Biochemist: The site on this HigA family addiction module antidote protein mixes greasy helical surfaces with charged side chains and loop backbone. How does a minibinder cover the hydrophobic parts while satisfying the polar ones?

The target sequence is: MSEHTTDNPSCIHPGILLLEEFLKPLGISQNRLARDIDVPVSRIAAIVAGQRAITADTAMRLSAYFDTKPELWMKLQAAYEIAVLRTGDWPRIEARIRPYEPVDEPQPARREGEAQMPQVDDFRVTAVS

The starting binder is: RRSRRARRELAIEYRRALRRFYRRIVELREEISSGDGEGREANRASVEVYLILFDDFLETFVRELRELQ

This is the structural model for those sequences.
Amino acid sequence: MSEHTTDNPSCIHPGILLLEEFLKPLGISQNRLARDIDVPVSRIAAIVAGQRAITADTAMRLSAYFDTKPELWMKLQAAYEIAVLRTGDWPRIEARIRPYEPVDEPQPARREGEAQMPQVDDFRVTAVS
Amino acid sequence: RRSRRARRELAIEYRRALRRFYRRIVELREEISSGDGEGREANRASVEVYLILFDDFLETFVRELRELQ
């Protein structure tokens, strides 16, 4: 993201992290990575440019190569996709969501003089409506 | 499958990366404290990214250090 502030300045694509935090520090070219994990170099190029998602297949290959967990790459991809929504349409969409609310059970005793449920002096009964 | 030399090089780079991630997190949290709403959301997302990286790199770094003992 530090390299692509104008493309999507609010969201860090996991491919940018692959480039900046793995390839560059380890001195690994995109061509070498592609060869070593057995994918086309065009896939790596699109990923590091922030133009292609990291799929589970790619995540497994990267994890085997760099000794990271595949969950890392999937978490980074998920965080990116969520961030894109949060900085885009999500506030408008969220306003239309009705959060979960529990539904209170009707009490039979409130039906016109039916026998009250005994409110025995039961210290553990909590009146939750 | 990975050589001892490769594991050692990864552990060194992971330690360097952890320092970078920590600095980025501190910087971003300071910007969140003083930023506006739109810039704040982007910075919050970036903090999450660096926390994810930090957690994974720390786990890997500790594992590699144990194997070098």

Structural biologist: All structures and outcomes here are computed, not measured. The binder starts with two helices against the site. Its first runs past target E21, P25 and L26, while its second covers target I12, L17, L72 and L76 and extends to D67 and K69.

Biochemist: What does G39D do in the first round?

Structural biologist: The modelled interaction is essentially unchanged. This binder loop position has no steady target contact as glycine or aspartate, so the starting design remains the current lead.

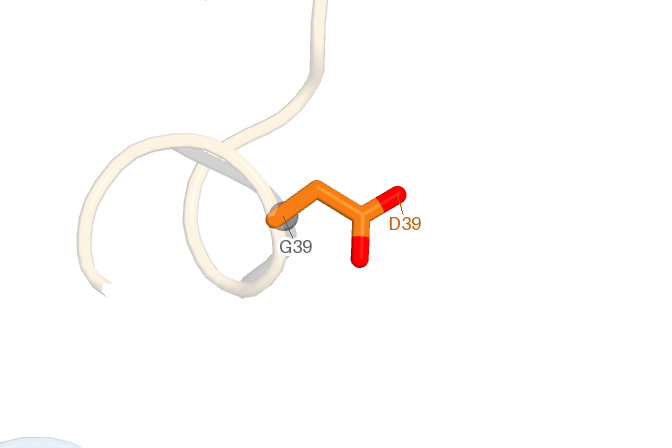
This view shows G39D with no target residue near enough to draw; close-ups use gray for the old side chain, orange for the new and blue for target residues. Here and below, any dashes link polar atoms that lie close in one sampled model; the text counts only contacts that most of the models share.

Biochemist: How about F21H/A45G?

Structural biologist: The calculation disfavors the pair. Binder F21 originally rests against target E21, and binder A45 against target A83, but the variant cannot be placed reliably. A more polar ring or a helix loosened by glycine could be responsible.

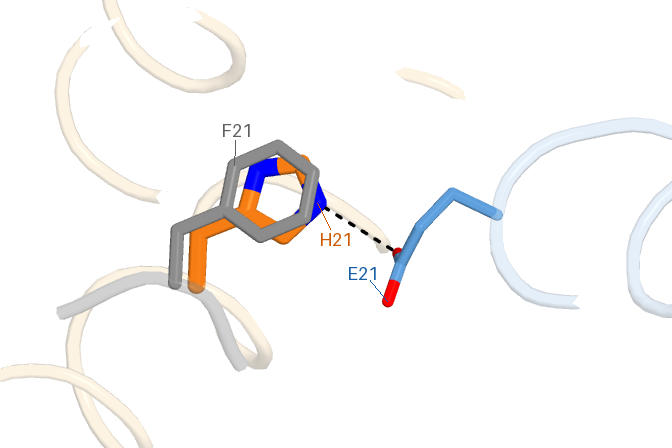
F21H is shown with target E21.

Biochemist: And E13H, in the first helix?

Structural biologist: It is a far better predicted binder and becomes the current lead. Histidine keeps the glutamate's packing against target P25 and L26 and adds a hydrogen bond to the backbone of target E21. The ring probably suits this nonpolar edge better than a negative charge near E21 does. The gain comes despite binder L10 easing away from target L26, and binder E41 from target R86.

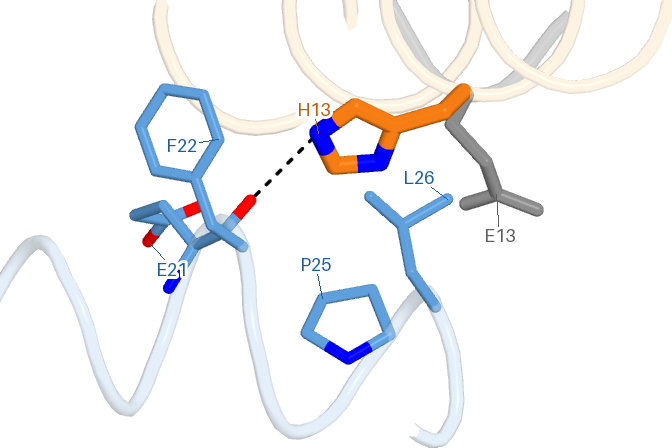
E13H appears with target E21, F22, P25 and L26.

Biochemist: What happens with R2F/S46N?

Structural biologist: The modelled interface improves, and both edits join the current lead. Near the binder's N-terminus, F2 gives up arginine's hydrogen bonds to the backbone of target A64 and Y65, lying against Y65 and D67 instead. In the second helix, serine only grazes target I12, whereas N46 packs against it and hydrogen-bonds to the backbone of target S10. Asparagine's extra reach plausibly helps, but the credit cannot be divided here.

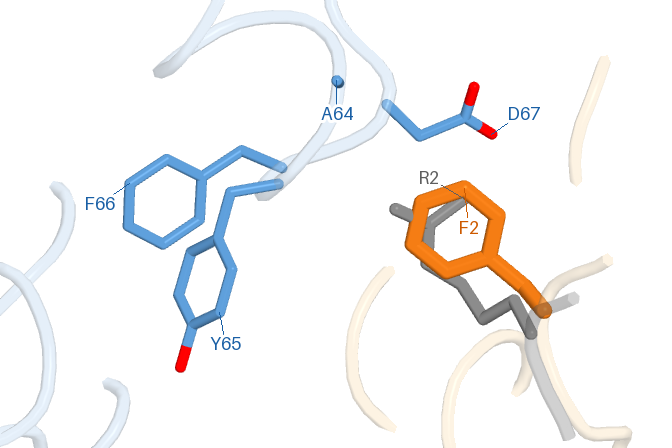
R2F is shown beside target A64, Y65, F66 and D67.

Biochemist: Where does R24T/L53G leave us?

Structural biologist: With a poorer predicted binder. Position 24 has no steady contact either way. Binder L53, in the second helix, sits against target L17 and L76, while glycine merely brushes L72. Emptying that hydrophobic space is the likelier cause, although R24T is not tested separately.

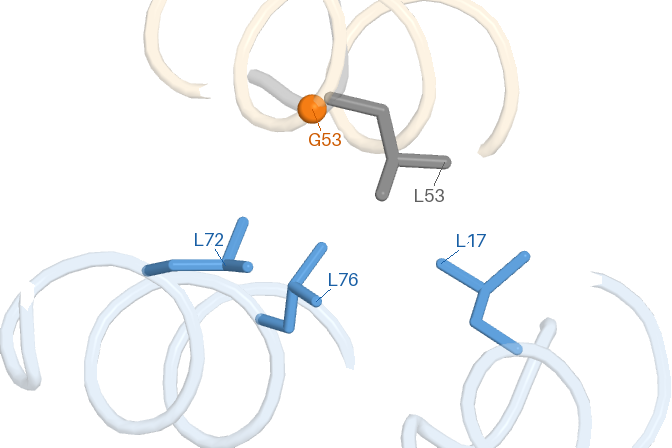
L53G is drawn with target L17, L72 and L76.

Biochemist: And L53Q alone?

Structural biologist: The modelled interaction gets much weaker. Glutamine still touches target L17 and L76, so filling the space seems insufficient: an amide buried among leucines probably loses water without finding new hydrogen-bond partners. A salt bridge from binder R7 to target D67 also disappears.

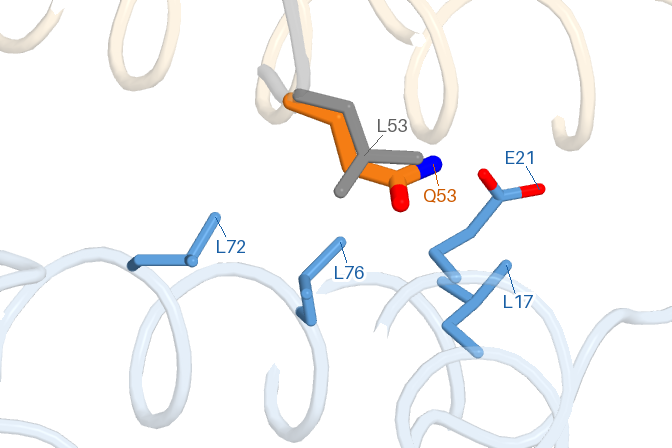
L53Q is shown among target L17, E21, L72 and L76.

Biochemist: What comes of A45T/Y50R/E59G?

Structural biologist: It underperforms badly in silico. All three lie in the binder's second helix. Position 45 trades target A83 for contact with S10 and I12, including a hydrogen bond to the S10 backbone. Position 50 exchanges tyrosine's packing on target I12 for a salt bridge with target E21, and glycine at 59 loses both packing and charge pairing with target K69. The new polar contacts apparently cannot offset the losses, though no single edit can be blamed.

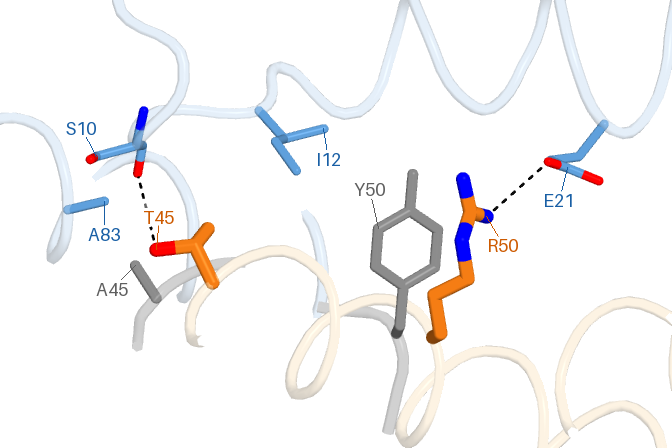
A45T and Y50R appear with target S10, I12, E21 and A83.

Biochemist: How does F57R fare?

Structural biologist: The modelled interface deteriorates. Binder F57 lies against target F22, whereas arginine hydrogen-bonds to the backbone of target D67. Binder R63 loses its own bond to that backbone, and the R7 bridge goes too. I infer that aromatic packing is worth more here than another polar contact with that loop.

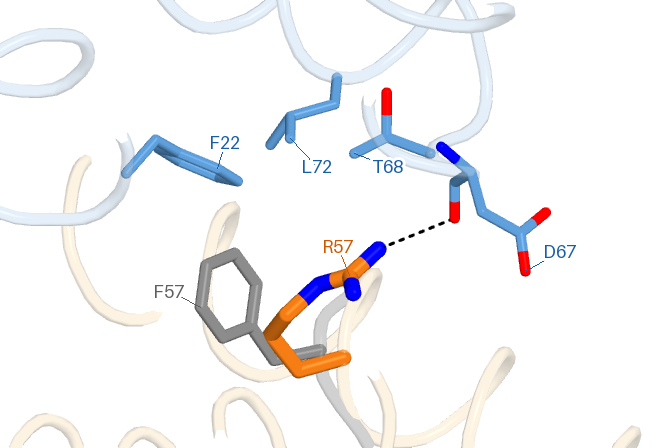
F57R is shown with target F22, D67, T68 and L72.

Biochemist: What about F2A/E41D?

Structural biologist: It ranks level with the current lead and is not kept. Alanine loses contact with target Y65 and D67, and the shorter aspartate scarcely reaches target R86 and T87, where glutamate packs. Binder L10 and Y14 gain contact with target F66 and F22, respectively, and may compensate. F2 looks dispensable, which hints that N46 matters more in the earlier pair.

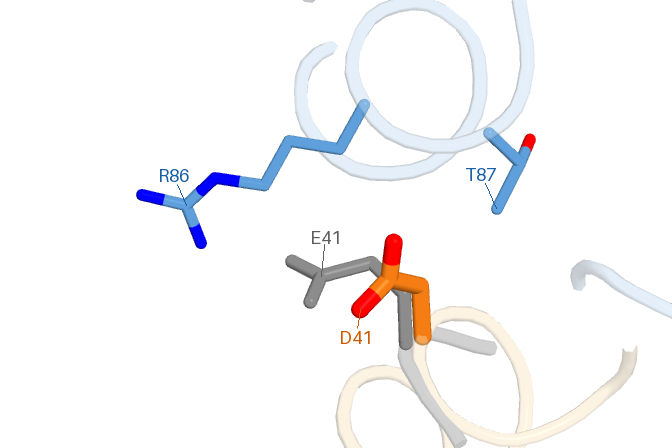
E41D is drawn beside target R86 and T87.

Biochemist: And the combination F2L/L53S/E64K?

Structural biologist: The calculation strongly disfavors it. Leucine at 2 keeps target D67 but loses Y65. Lysine at 64 replaces a like-charge encounter with target D67 by a salt bridge, though binder R7 and R63 lose theirs. Serine at 53 makes only glancing contact with target L17, L72 and L76. Given the glutamine result, I suspect L53S most, but the edits are confounded.

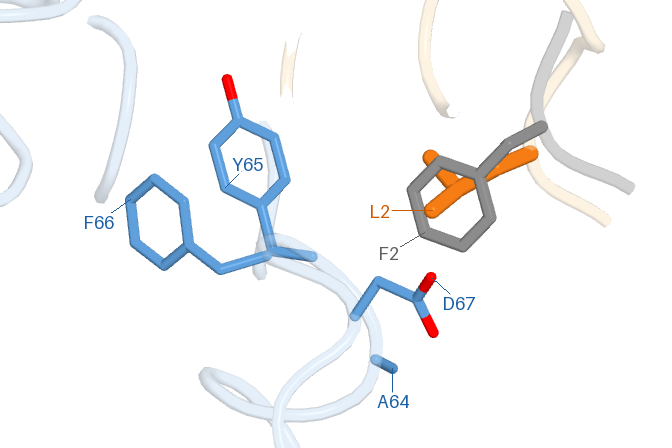
F2L appears with target A64, Y65, F66 and D67.

Biochemist: What is the result for L10E/E38S?

Structural biologist: A poorer predicted binder. Binder L10 lightly touches target L26, F66 and D67, and glutamate holds none of them. Loop position 38 has no steady contact before or after. Elsewhere, binder H13 loses its hydrogen bond to target E21, and binder F2 leaves target Y65. A negative charge at 10 may unsettle the first helix, though that is inference from a paired edit.

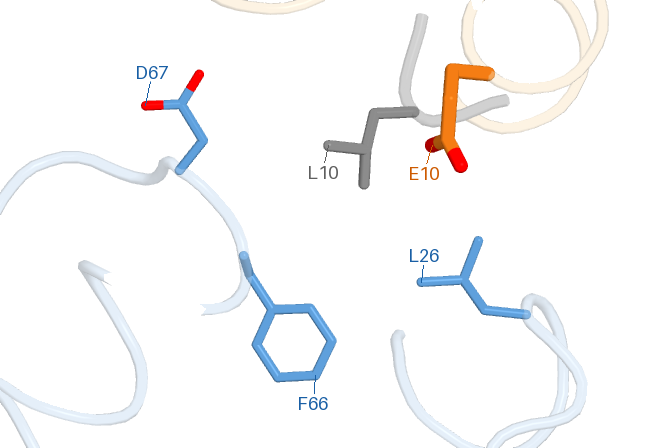
L10E is shown with target L26, F66 and D67.

Biochemist: How does G39T/I52V compare?

Structural biologist: The modelled interaction becomes far weaker. Threonine loses glycine's faint contact with target P9, valine still meets target K75 and L76 as isoleucine does, and binder E59 stops packing on target K69. These small changes do not explain so large a drop. Valine may fill the space less well, or threonine may strain the loop.

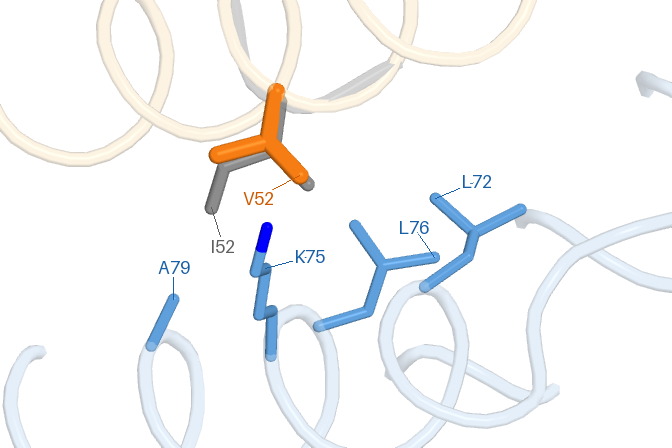
I52V is drawn among target L72, K75, L76 and A79.

Biochemist: What does D56S/E64Y give?

Structural biologist: It outperforms the current lead in silico and replaces it. Both edits remove negative charge from the second helix. Serine stays against target L72, probably a more comfortable neighbor for a neutral group than for aspartate. Tyrosine packs against target D67 and hydrogen-bonds to it, where glutamate would be repelled. Either could drive the gain. The R7 bridge is lost here too, so its loss is a doubtful explanation for earlier setbacks.

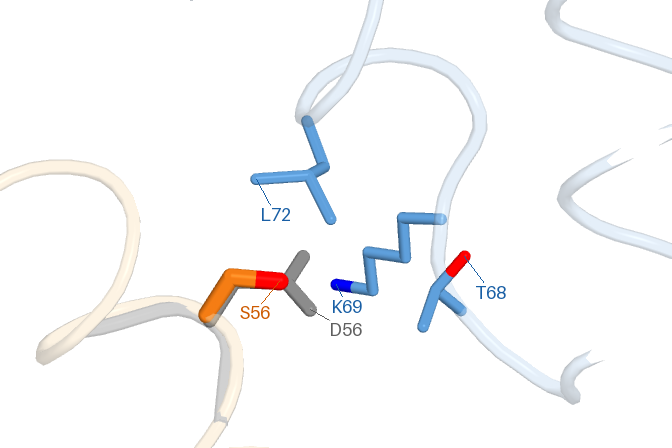
D56S appears with target T68, K69 and L72.

Biochemist: And R5A/E31M?

Structural biologist: The calculation has no real preference, so the current lead stands. Neither of these first-helix positions makes steady target contact, before or after.

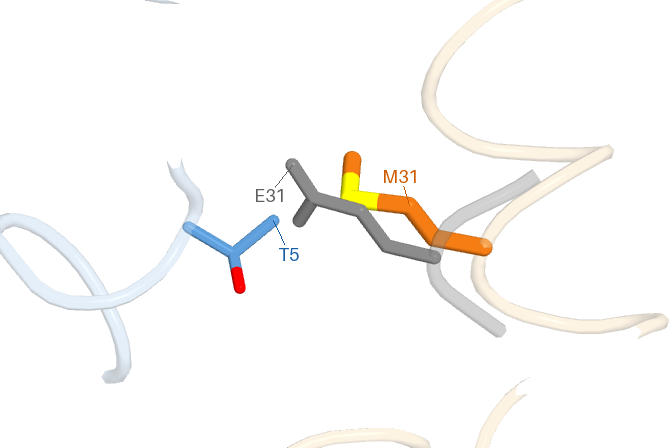
E31M is shown with target T5.

Biochemist: What happens with V49A/T60S/Y64L?

Structural biologist: The modelled interaction gets stronger, and all three are carried forward. Valine at 49 packs on target L17, while alanine only skims L17 and L76. Serine at 60 hydrogen-bonds to the backbone of target D67, which threonine hardly reaches. Leucine at 64 gives up tyrosine's hydrogen bond and most of its contact with D67. Elsewhere, binder Y14 gains target T68, binder A42 gains target S10, and binder N46 bonds to the backbone of target I12, while binder A45 leaves target A83. Smaller side chains may let the helix settle differently, but none is tested alone.

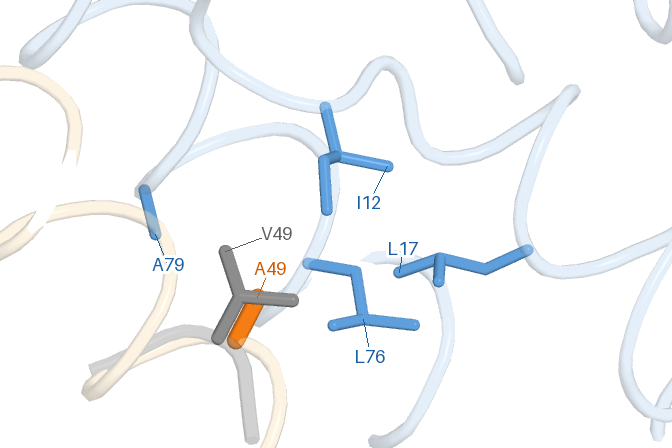
V49A is drawn with target I12, L17, L76 and A79.

Biochemist: How about G39D/V62S?

Structural biologist: It performs about equally in silico and is not adopted. Position 39 swaps a faint touch on target P9 for one on S10, and position 62 has no steady contact either way.

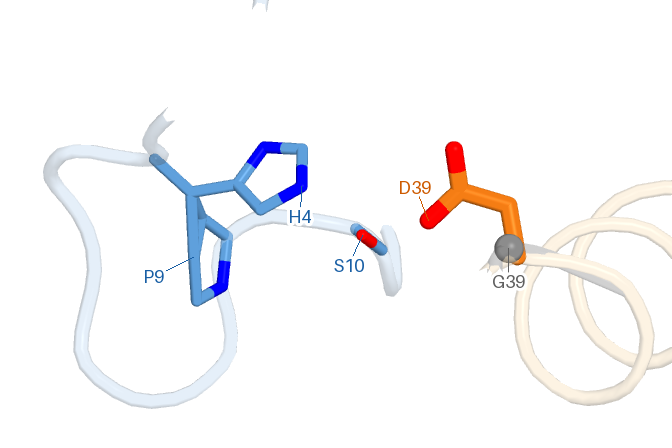
G39D appears with target H4, P9 and S10.

Biochemist: And G39D alone on the current lead?

Structural biologist: The modelled interface holds about steady. Aspartate now packs against target P9, which glycine only grazes, but the added contact brings no evident benefit and the edit is not kept.

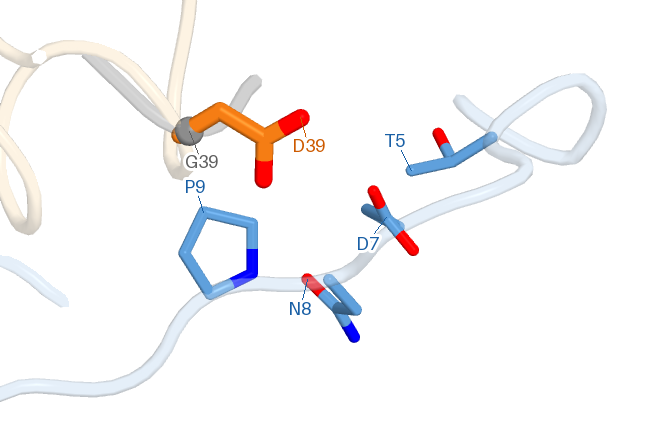
G39D is shown with target T5, D7, N8 and P9.

Biochemist: Which design is best overall?

Structural biologist: The one carrying R2F/E13H/S46N/V49A/D56S/T60S/E64L. It is a far better predicted binder than the starting design, and its interface is modelled with confidence.

Its sequence is: RFSRRARRELAIHYRRALRRFYRRIVELREEISSGDGEGREANRANVEAYLILFDSFLESFVRLLRELQ

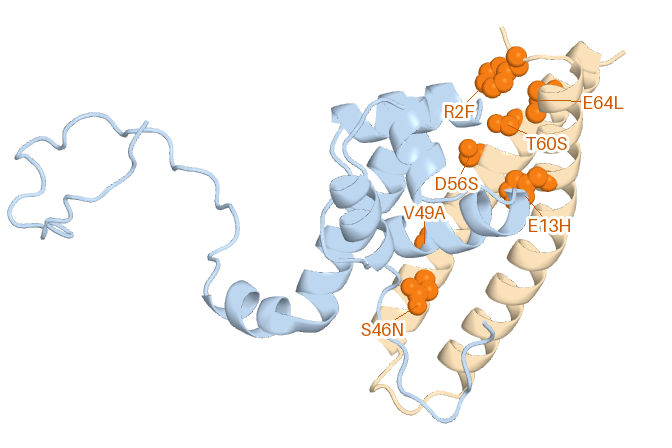
The final complex shows the target in pale blue and the binder in pale orange, with side chains that differ from the start as orange spheres.

Biochemist: So what does this target want from a binder?

Structural biologist: The predictions favor a hydrophobic center, with binder L53 against target L17 and L76 and binder F57 against target F22. Histidine at binder 13, covering target P25 and L26 and bonding to the E21 backbone, is the clearest single gain. Binder L10, F21, Y50 and I52, and the E59 salt bridge to target K69, also look worth keeping, though that evidence comes from combined edits.

Around that center, the favored designs bond to the target's loop backbone: binder N46 to S10 and I12, binder Y14 to F66, and binder S60 and R63 to D67. They have small, neutral side chains at binder 49 and 56 and an uncharged one at 64, again from grouped edits. Binder 5, 31 and 62 appear tolerant, and aspartate at 39 makes little difference.

The calculations argue against a polar residue or glycine at 53, and against trading aromatic packing at 57 for arginine. Every variant that introduces a helical glycine also fares worse, although always with other edits. An extra hydrogen bond or salt bridge is not predicted to make up for disrupting the hydrophobic center.